# Design review: a nanobody against a GYD domain-containing protein

The target is a GYD domain-containing protein from Alphaproteobacteria.

Target sequence: MHKYVVLGKTSKEFSSSMVSKPQNRKEIVAPFVESLGGNLLEMLYLNHPEISAVAILEGPNDEAVASMTGIIKASGMFDDLNWYRAFDSGELKQIYEVASTKMTEYVSARSFVEND

Starting nanobody, numbered sequentially rather than by an antibody scheme: EVQLVESGGGVVQPGRSLRLSCAASGFPLGLFGMHWVRQAPGKGLEWIGNIVLGGKTYYNPSLKSLVTISRDDSTNTLYLQMNSLRAEDTAIYYCARDHFAFDQTPNPDLDFGSWGKGTLVTVSS

Predicted starting complex, target first:
């Protein structure tokens, strides 16, 4: 399972519907996310003109998350909705351990060629 | 724009069957709880039932044996099949949409985000 961040701009319809019939949207949307193999970890709302919703979720692959967000966007509750593959701090450390090893190999090979 | 347009009403003899349609536009019908509601002359609104994401249906217990709700996602159309019609089934029949997508509960409280204008069904000889 991979982690993803989803950033959205809630629509006028979202706000109108929330005033009319308030809901815990995390609780309502979570079963849908689970039905596509994901896990909705967090759903937060911001007072920002362009990014008013942030979700953190896990998904099996990019295609599944792209499908989830596409369907959610089609519902009309968001004017904009984008997903991003994310890495936690431990995963980021592992990525840079690989990069450090490859950099060392590149630098060593380059130094060998230049000293010839 | 969200729009719901009912059709298929009219005069029908007792004991017959009738299928009503609700053409939805401006939203994907299959993502929302969709409801049928009726209002008999001089009466209040009566919830008939709904269909939710995934196709599960819920019905008013008093009407369960007489009605079937279905949908066709490819045509964005909701249906109400009514059987063994009686004079007391004379009513204006409305379709309605939940406020939000993905709600998979019965939601019989008549607090919906959008309503159609209704179609009249008259059951008479």
């Amino acid at each position: 399972m991979h982690k993803y961040v989803v950033l959205g701009k809630t629509s006028k319809e979202f706000s109108s519907s929330m005033v009319s019939k308030p809901q815990n949207r995390k609780e309502i949307v979570a079963p849908f996310v689970e039905s596509l193999g994901g896990n909705l970890l967090e759903m937060l709302y911001l007072n920002h003109p362009e990014i008013s919703a942030v979700a953190i979720l896990e998904g099996p692959n990019d295609e599944a998350v792209a499908s989830m967000t596409g369907i959610i966007k089609a519902s009309g509750m968001f004017d904009d909705l984008n997903w991003y593959r994310a890495f936690d701090s431990g995963e980021l450390k592992q990525i840079y351990e690989v990069a450090s090893t490859k950099m060392t190999e590149y630098v060593s090979a380059r130094s060998f060629v230049e000293n010839d | 724009e969200v729009q719901l347009v009912e059709s298929g009403g009219g005069v029908v003899q007792p004991g017959r069957s009738l299928r009503l349609s609700c053409a939805a536009s401006g939203f994907p019908l299959g993502l929302f709880g969709m409801h049928w509601v009726r209002q008999a002359p001089g009466k209040g609104l009566e919830w008939i039932g709904n269909i939710v994401l995934g196709g599960k249906t819920y019905y008013n217990p008093s009407l369960k044996s007489l009605v079937t709700i279905s949908r066709d996602d490819s045509t964005n159309t909701l249906y109400l099949q009514m059987n063994s019609l009686r004079a007391e089934d004379t009513a204006i029949y409305y379709c309605a949409r939940d406020h939000f997508a993905f709600d998979q509960t019965p939601n019989p409280d008549l607090d919906f985000g959008s309503w159609g204008k209704g179609t009249l069904v008259t059951v008479s000889s």

All structures and binding outcomes here are computed predictions, not measurements.

## 1. D109W

Changing the binder by D109W makes its predicted binding worse. In the starting design, D109 of CDR3 forms a salt bridge with target K21. Tryptophan is bulky and uncharged, and the candidate cannot be placed on the target with confidence. The lost charge pair is a likely cause, and the start remains the running best.

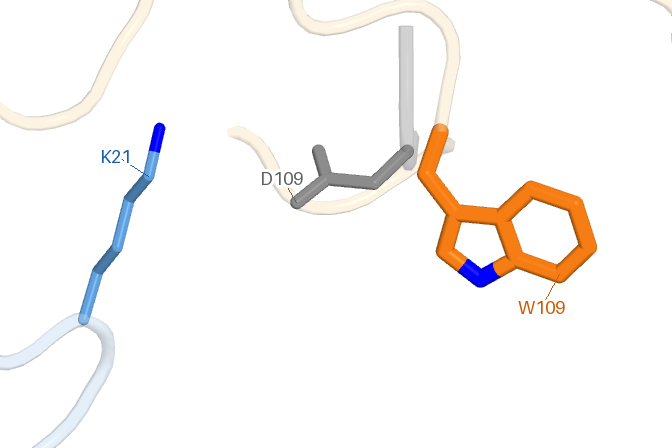
D109W beside target K21, with the old side chain in gray, the new one in orange and the target in blue. The close-ups each come from a single predicted structure, whose polar contacts are dashed; the text goes by what most predictions agree on, which may be fewer bonds.

## 2. F32N

With F32N, the binder is predicted to hold the target far less tightly. Binder F32, in CDR1, rests against target S75 and M77, whereas the asparagine version yields no reliable complex. A small polar amide is probably a poor substitute for a ring next to methionine. F32 stays.

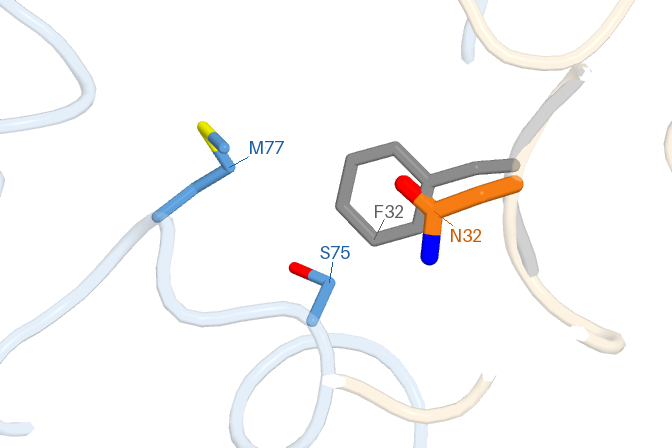
F32N overlaid on the earlier design's pose, with target S75 and M77.

## 3. L53F

Variant L53F has higher predicted affinity than the running best. Both leucine and phenylalanine at this CDR2 position lie against the target's own F32, but the larger, aromatic side chain may fit that ring better. Contacts also appear in CDR3: binder H99 now leans on target S17, and binder D111 meets target K21 through packing and a backbone hydrogen bond. Part of the gain may therefore be indirect. L53F is carried forward.

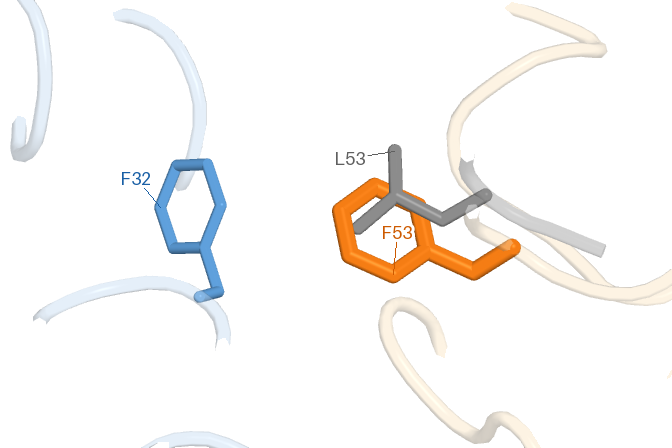
L53F next to target F32.

## 4. F100S/F102V

For F100S/F102V, modelled binding is much weaker than that of the running best. In CDR3, F100 contacts target F14, S17, M18, Q23, R25 and M77, while F102 sits against target F32, I71, I72 and S75. With both rings replaced by small side chains, no convincing binding mode emerges. Lost nonpolar burial is a plausible reason, though the changes cannot be judged separately. Neither is kept.

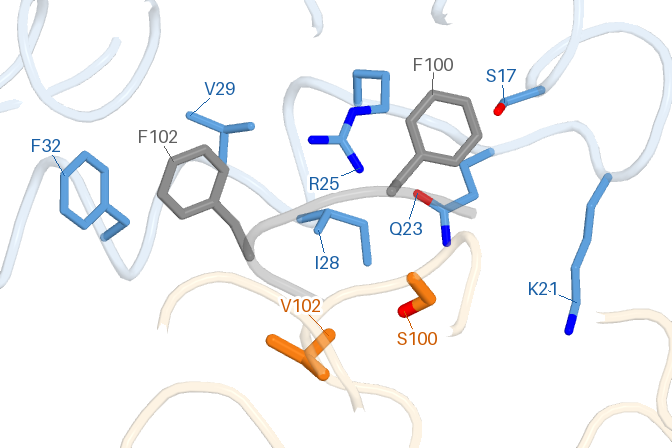
F100S/F102V overlaid on the earlier pose, with target residues including S17, R25 and F32.

## 5. N107D

N107D makes the nanobody bind far worse in the prediction. N107, in CDR3, only grazes target K21, and the aspartate variant has no dependable placement. An acid near lysine might seem favorable, and the contacts do not explain so large a loss. N107 is retained.

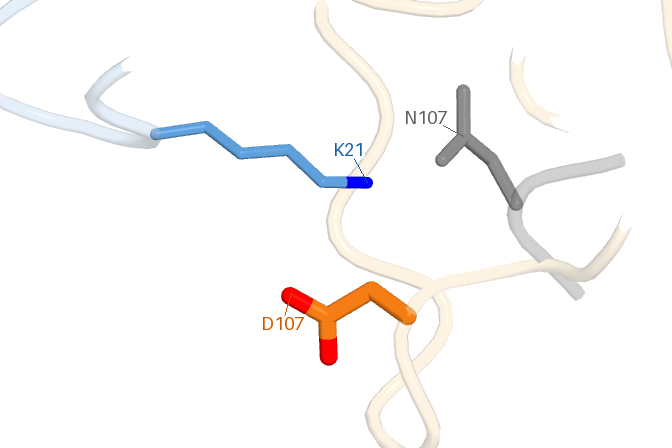
N107D overlaid on the earlier pose, near target K21.

## 6. P28Y

With P28Y, the binder is expected to bind about as tightly as before. P28 in CDR1 touches target A74, and so does the tyrosine. The larger ring finds no additional partner, which may be why it adds nothing. The running best keeps P28.

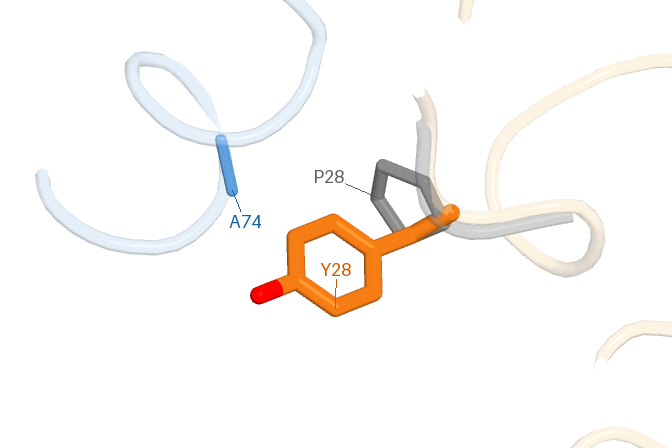
P28Y beside target A74.

## 7. F53V/H99Q

Variant F53V/H99Q has much lower computed affinity than the running best. It removes the CDR2 ring that meets target F32, along with the CDR3 histidine that lies against target S17 and K21 and has a backbone hydrogen bond to S17. The resulting complex is too uncertain to read. Reduced packing at either site could be responsible, and both changes are dropped.

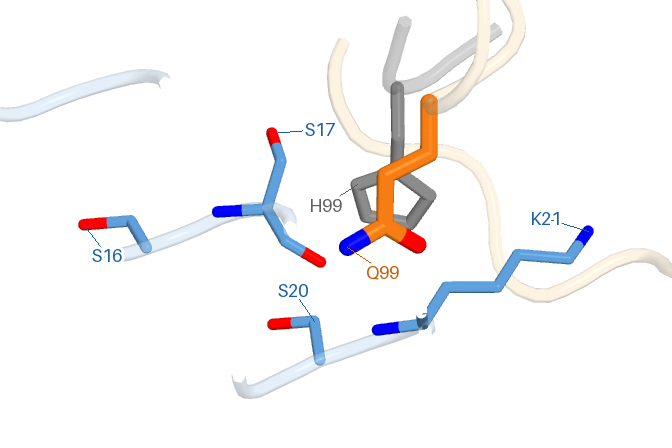
H99Q overlaid on the earlier pose, with target S16, S17, S20 and K21.

## 8. F102M

For F102M, predicted binding is weaker than that of the running best. Methionine keeps this CDR3 position in touch with target F32 and I72 but loses I71 and S75. A flexible nonpolar chain seems to cover this patch less fully than a broad ring, so F102 stays.

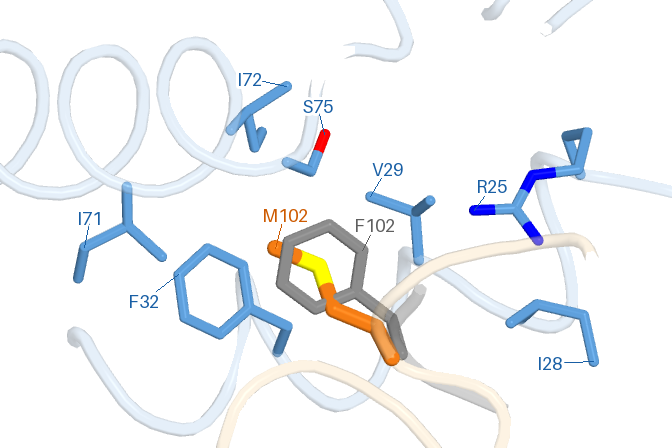
F102M among target residues including F32, I71, I72 and S75.

## 9. F102R

F102R makes modelled binding far worse. Arginine brings a charge to the mostly nonpolar patch of target F32, I71, I72 and S75, and no trustworthy pose results. The cost of burying that charge could explain why it fares worse than methionine. The change is set aside.

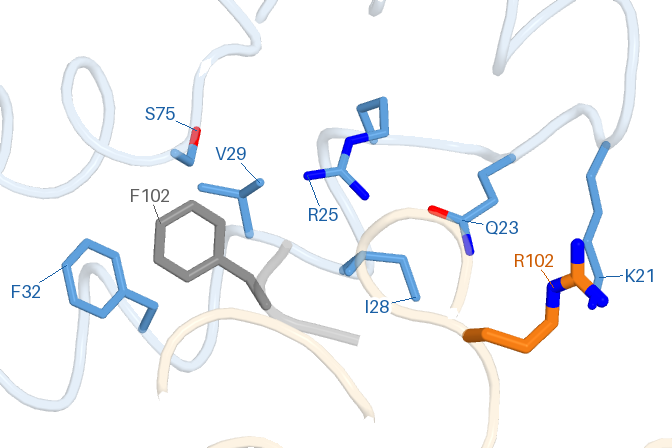
F102R overlaid on the earlier pose, with target residues including R25, I28, F32 and S75.

## 10. D103G

With D103G, the binder is predicted to bind much less tightly. D103 in CDR3 hydrogen-bonds to target Q23 and rests on I28, while the glycine variant settles into no clear position. Removing the side chain presumably forfeits those contacts and may also loosen the loop. D103 remains.

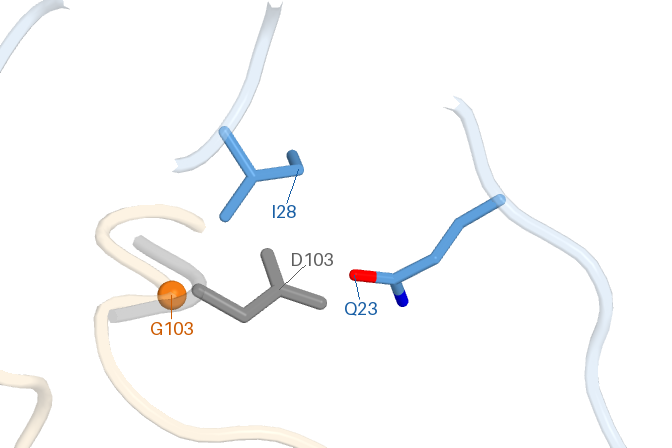
D103G with target Q23 and I28.

## 11. D103W

Variant D103W has far lower predicted affinity than the running best. Tryptophan lies against target Q23 and I28 but lacks the hydrogen bond to Q23. Elsewhere, binder N107 gains a hydrogen bond to target K21, and binder F102 loses touch with target S75. Together with D103G, this suggests that the site favors a compact polar group for which bulk cannot substitute. The running best is unchanged.

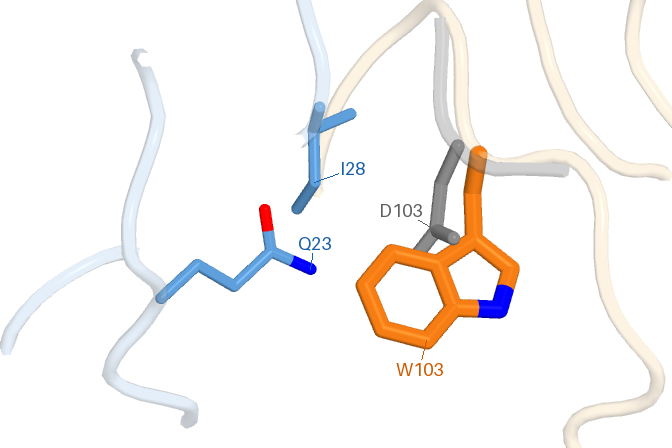
D103W with target Q23 and I28.

## 12. P28L/R97F

For P28L/R97F, computed binding is much weaker than that of the running best. Beforehand, P28 in CDR1 touches target A74, and R97 in CDR3 only brushes target M77, although it pairs with target E13 in the starting model. The candidate gives no credible complex. Since position 28 tolerates tyrosine, R97F is the likelier cause, but no variant isolates it. Neither change is kept.

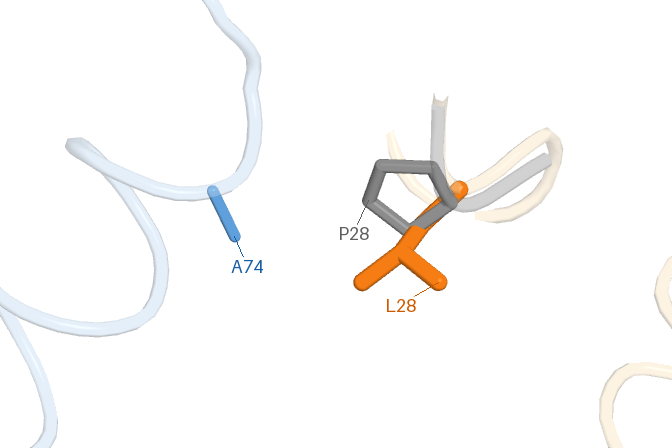
P28L overlaid on the earlier pose, beside target A74.

## 13. A101P

A101P makes predicted binding far better. Proline preserves this CDR3 position's backbone hydrogen bond to target R25 and adds packing against target S75 and M77, although binder H99 no longer packs against target S17. The ring probably fills space that alanine leaves open, and it may stiffen the loop in a suitable shape. A101P joins L53F in the running best.

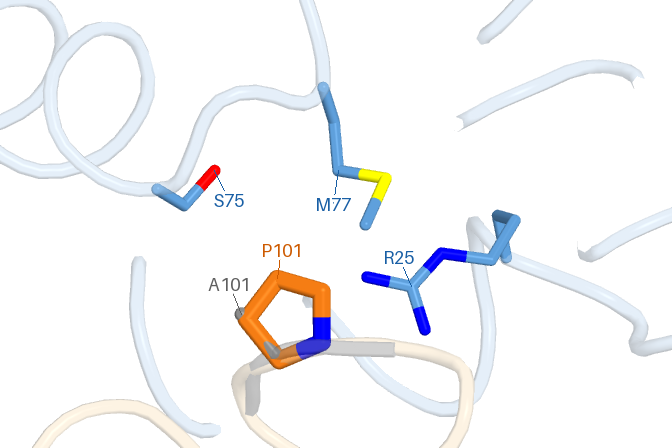
A101P with target R25, S75 and M77.

## 14. D103G/D111I

With D103G/D111I, the binder is expected to bind far less tightly. Both aspartates are in CDR3, where D103 engages target Q23 and I28, and D111 lies against target K21 with a backbone hydrogen bond. The candidate's position on the target is unresolved. D103G alone is strongly unfavorable in candidate 10 and could account for this result, so the effect of D111I is unknown. Both aspartates stay.

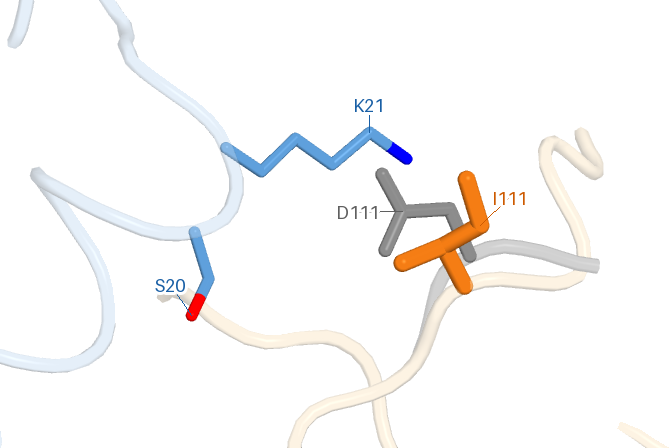
D111I overlaid on the earlier pose, with target S20 and K21.

## 15. H99Y/F100Y

Variant H99Y/F100Y has higher modelled affinity than the running best. In CDR3, Y99 keeps the backbone hydrogen bond to target S17 and extends its packing from K21 to S17 and S20. Y100 gives up target F14 and M77, still contacts S17, M18, Q23 and R25, and gains hydrogen bonds to the backbone of S17, M18 and K21. Its hydroxyl plausibly satisfies backbone groups exposed where the target helix ends. Either change could supply the gain, and both are carried forward.

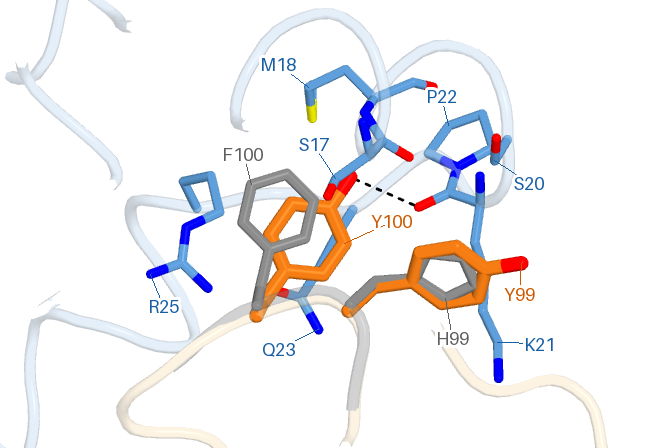
H99Y/F100Y with target residues including S17, M18, S20 and K21.

## 16. F32Y

For F32Y, predicted binding is on par with that of the running best. This CDR1 ring still meets target M77, while its packing against target S75 gives way to a hydrogen bond with that residue's backbone. The exchange appears roughly even, and binder F32 is retained.

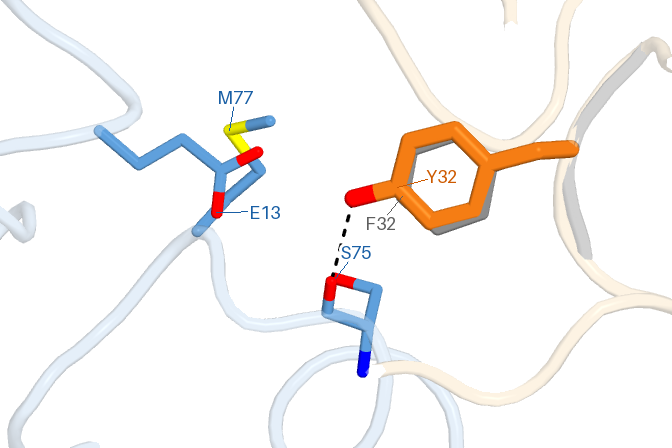
F32Y with target E13, S75 and M77.

## The overall best

The best of the series is candidate 15, which carries L53F/H99Y/F100Y/A101P. Its predicted binding is far better than that of the start, and its interface is modelled with confidence.

Final sequence: EVQLVESGGGVVQPGRSLRLSCAASGFPLGLFGMHWVRQAPGKGLEWIGNIVFGGKTYYNPSLKSLVTISRDDSTNTLYLQMNSLRAEDTAIYYCARDYYPFDQTPNPDLDFGSWGKGTLVTVSS

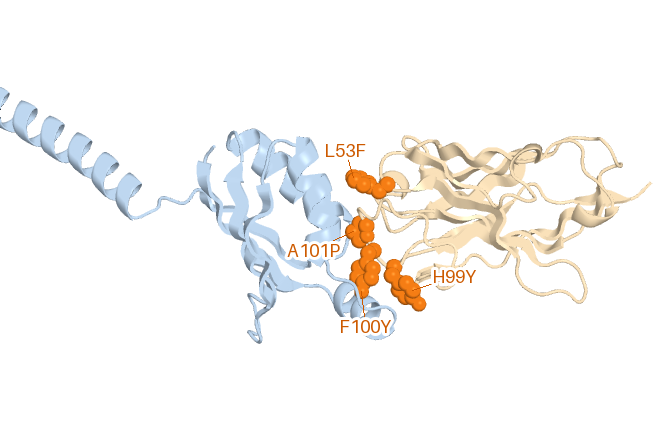
The whole final complex, with the target in pale blue, the binder in pale orange and side chains that differ from the start as orange spheres.

## What this target wants from a binder

The predictions favor an interface carried by binder positions 99 to 103 in CDR3. They prefer tyrosines at 99 and 100, assessed only as a pair, along target S17 to R25, and proline at 101 against target S75 and M77. Position 102 does best with phenylalanine on the nonpolar patch around target F32 and I72, and 103 with aspartate bonded to target Q23.

Around this core, the models favor aromatic rings: phenylalanine at binder 53, and phenylalanine or tyrosine at binder 32. Binder R97 and D109 form salt bridges with target E13 and K21, respectively, and look worth preserving. Binder position 28 accepts tyrosine without benefit.

The predictions argue against methionine or arginine at 102, glycine or tryptophan at 103, a small polar residue at binder 32, and tryptophan in place of D109. They also disfavor aspartate at 107, so a residue with little target contact is not necessarily free to change.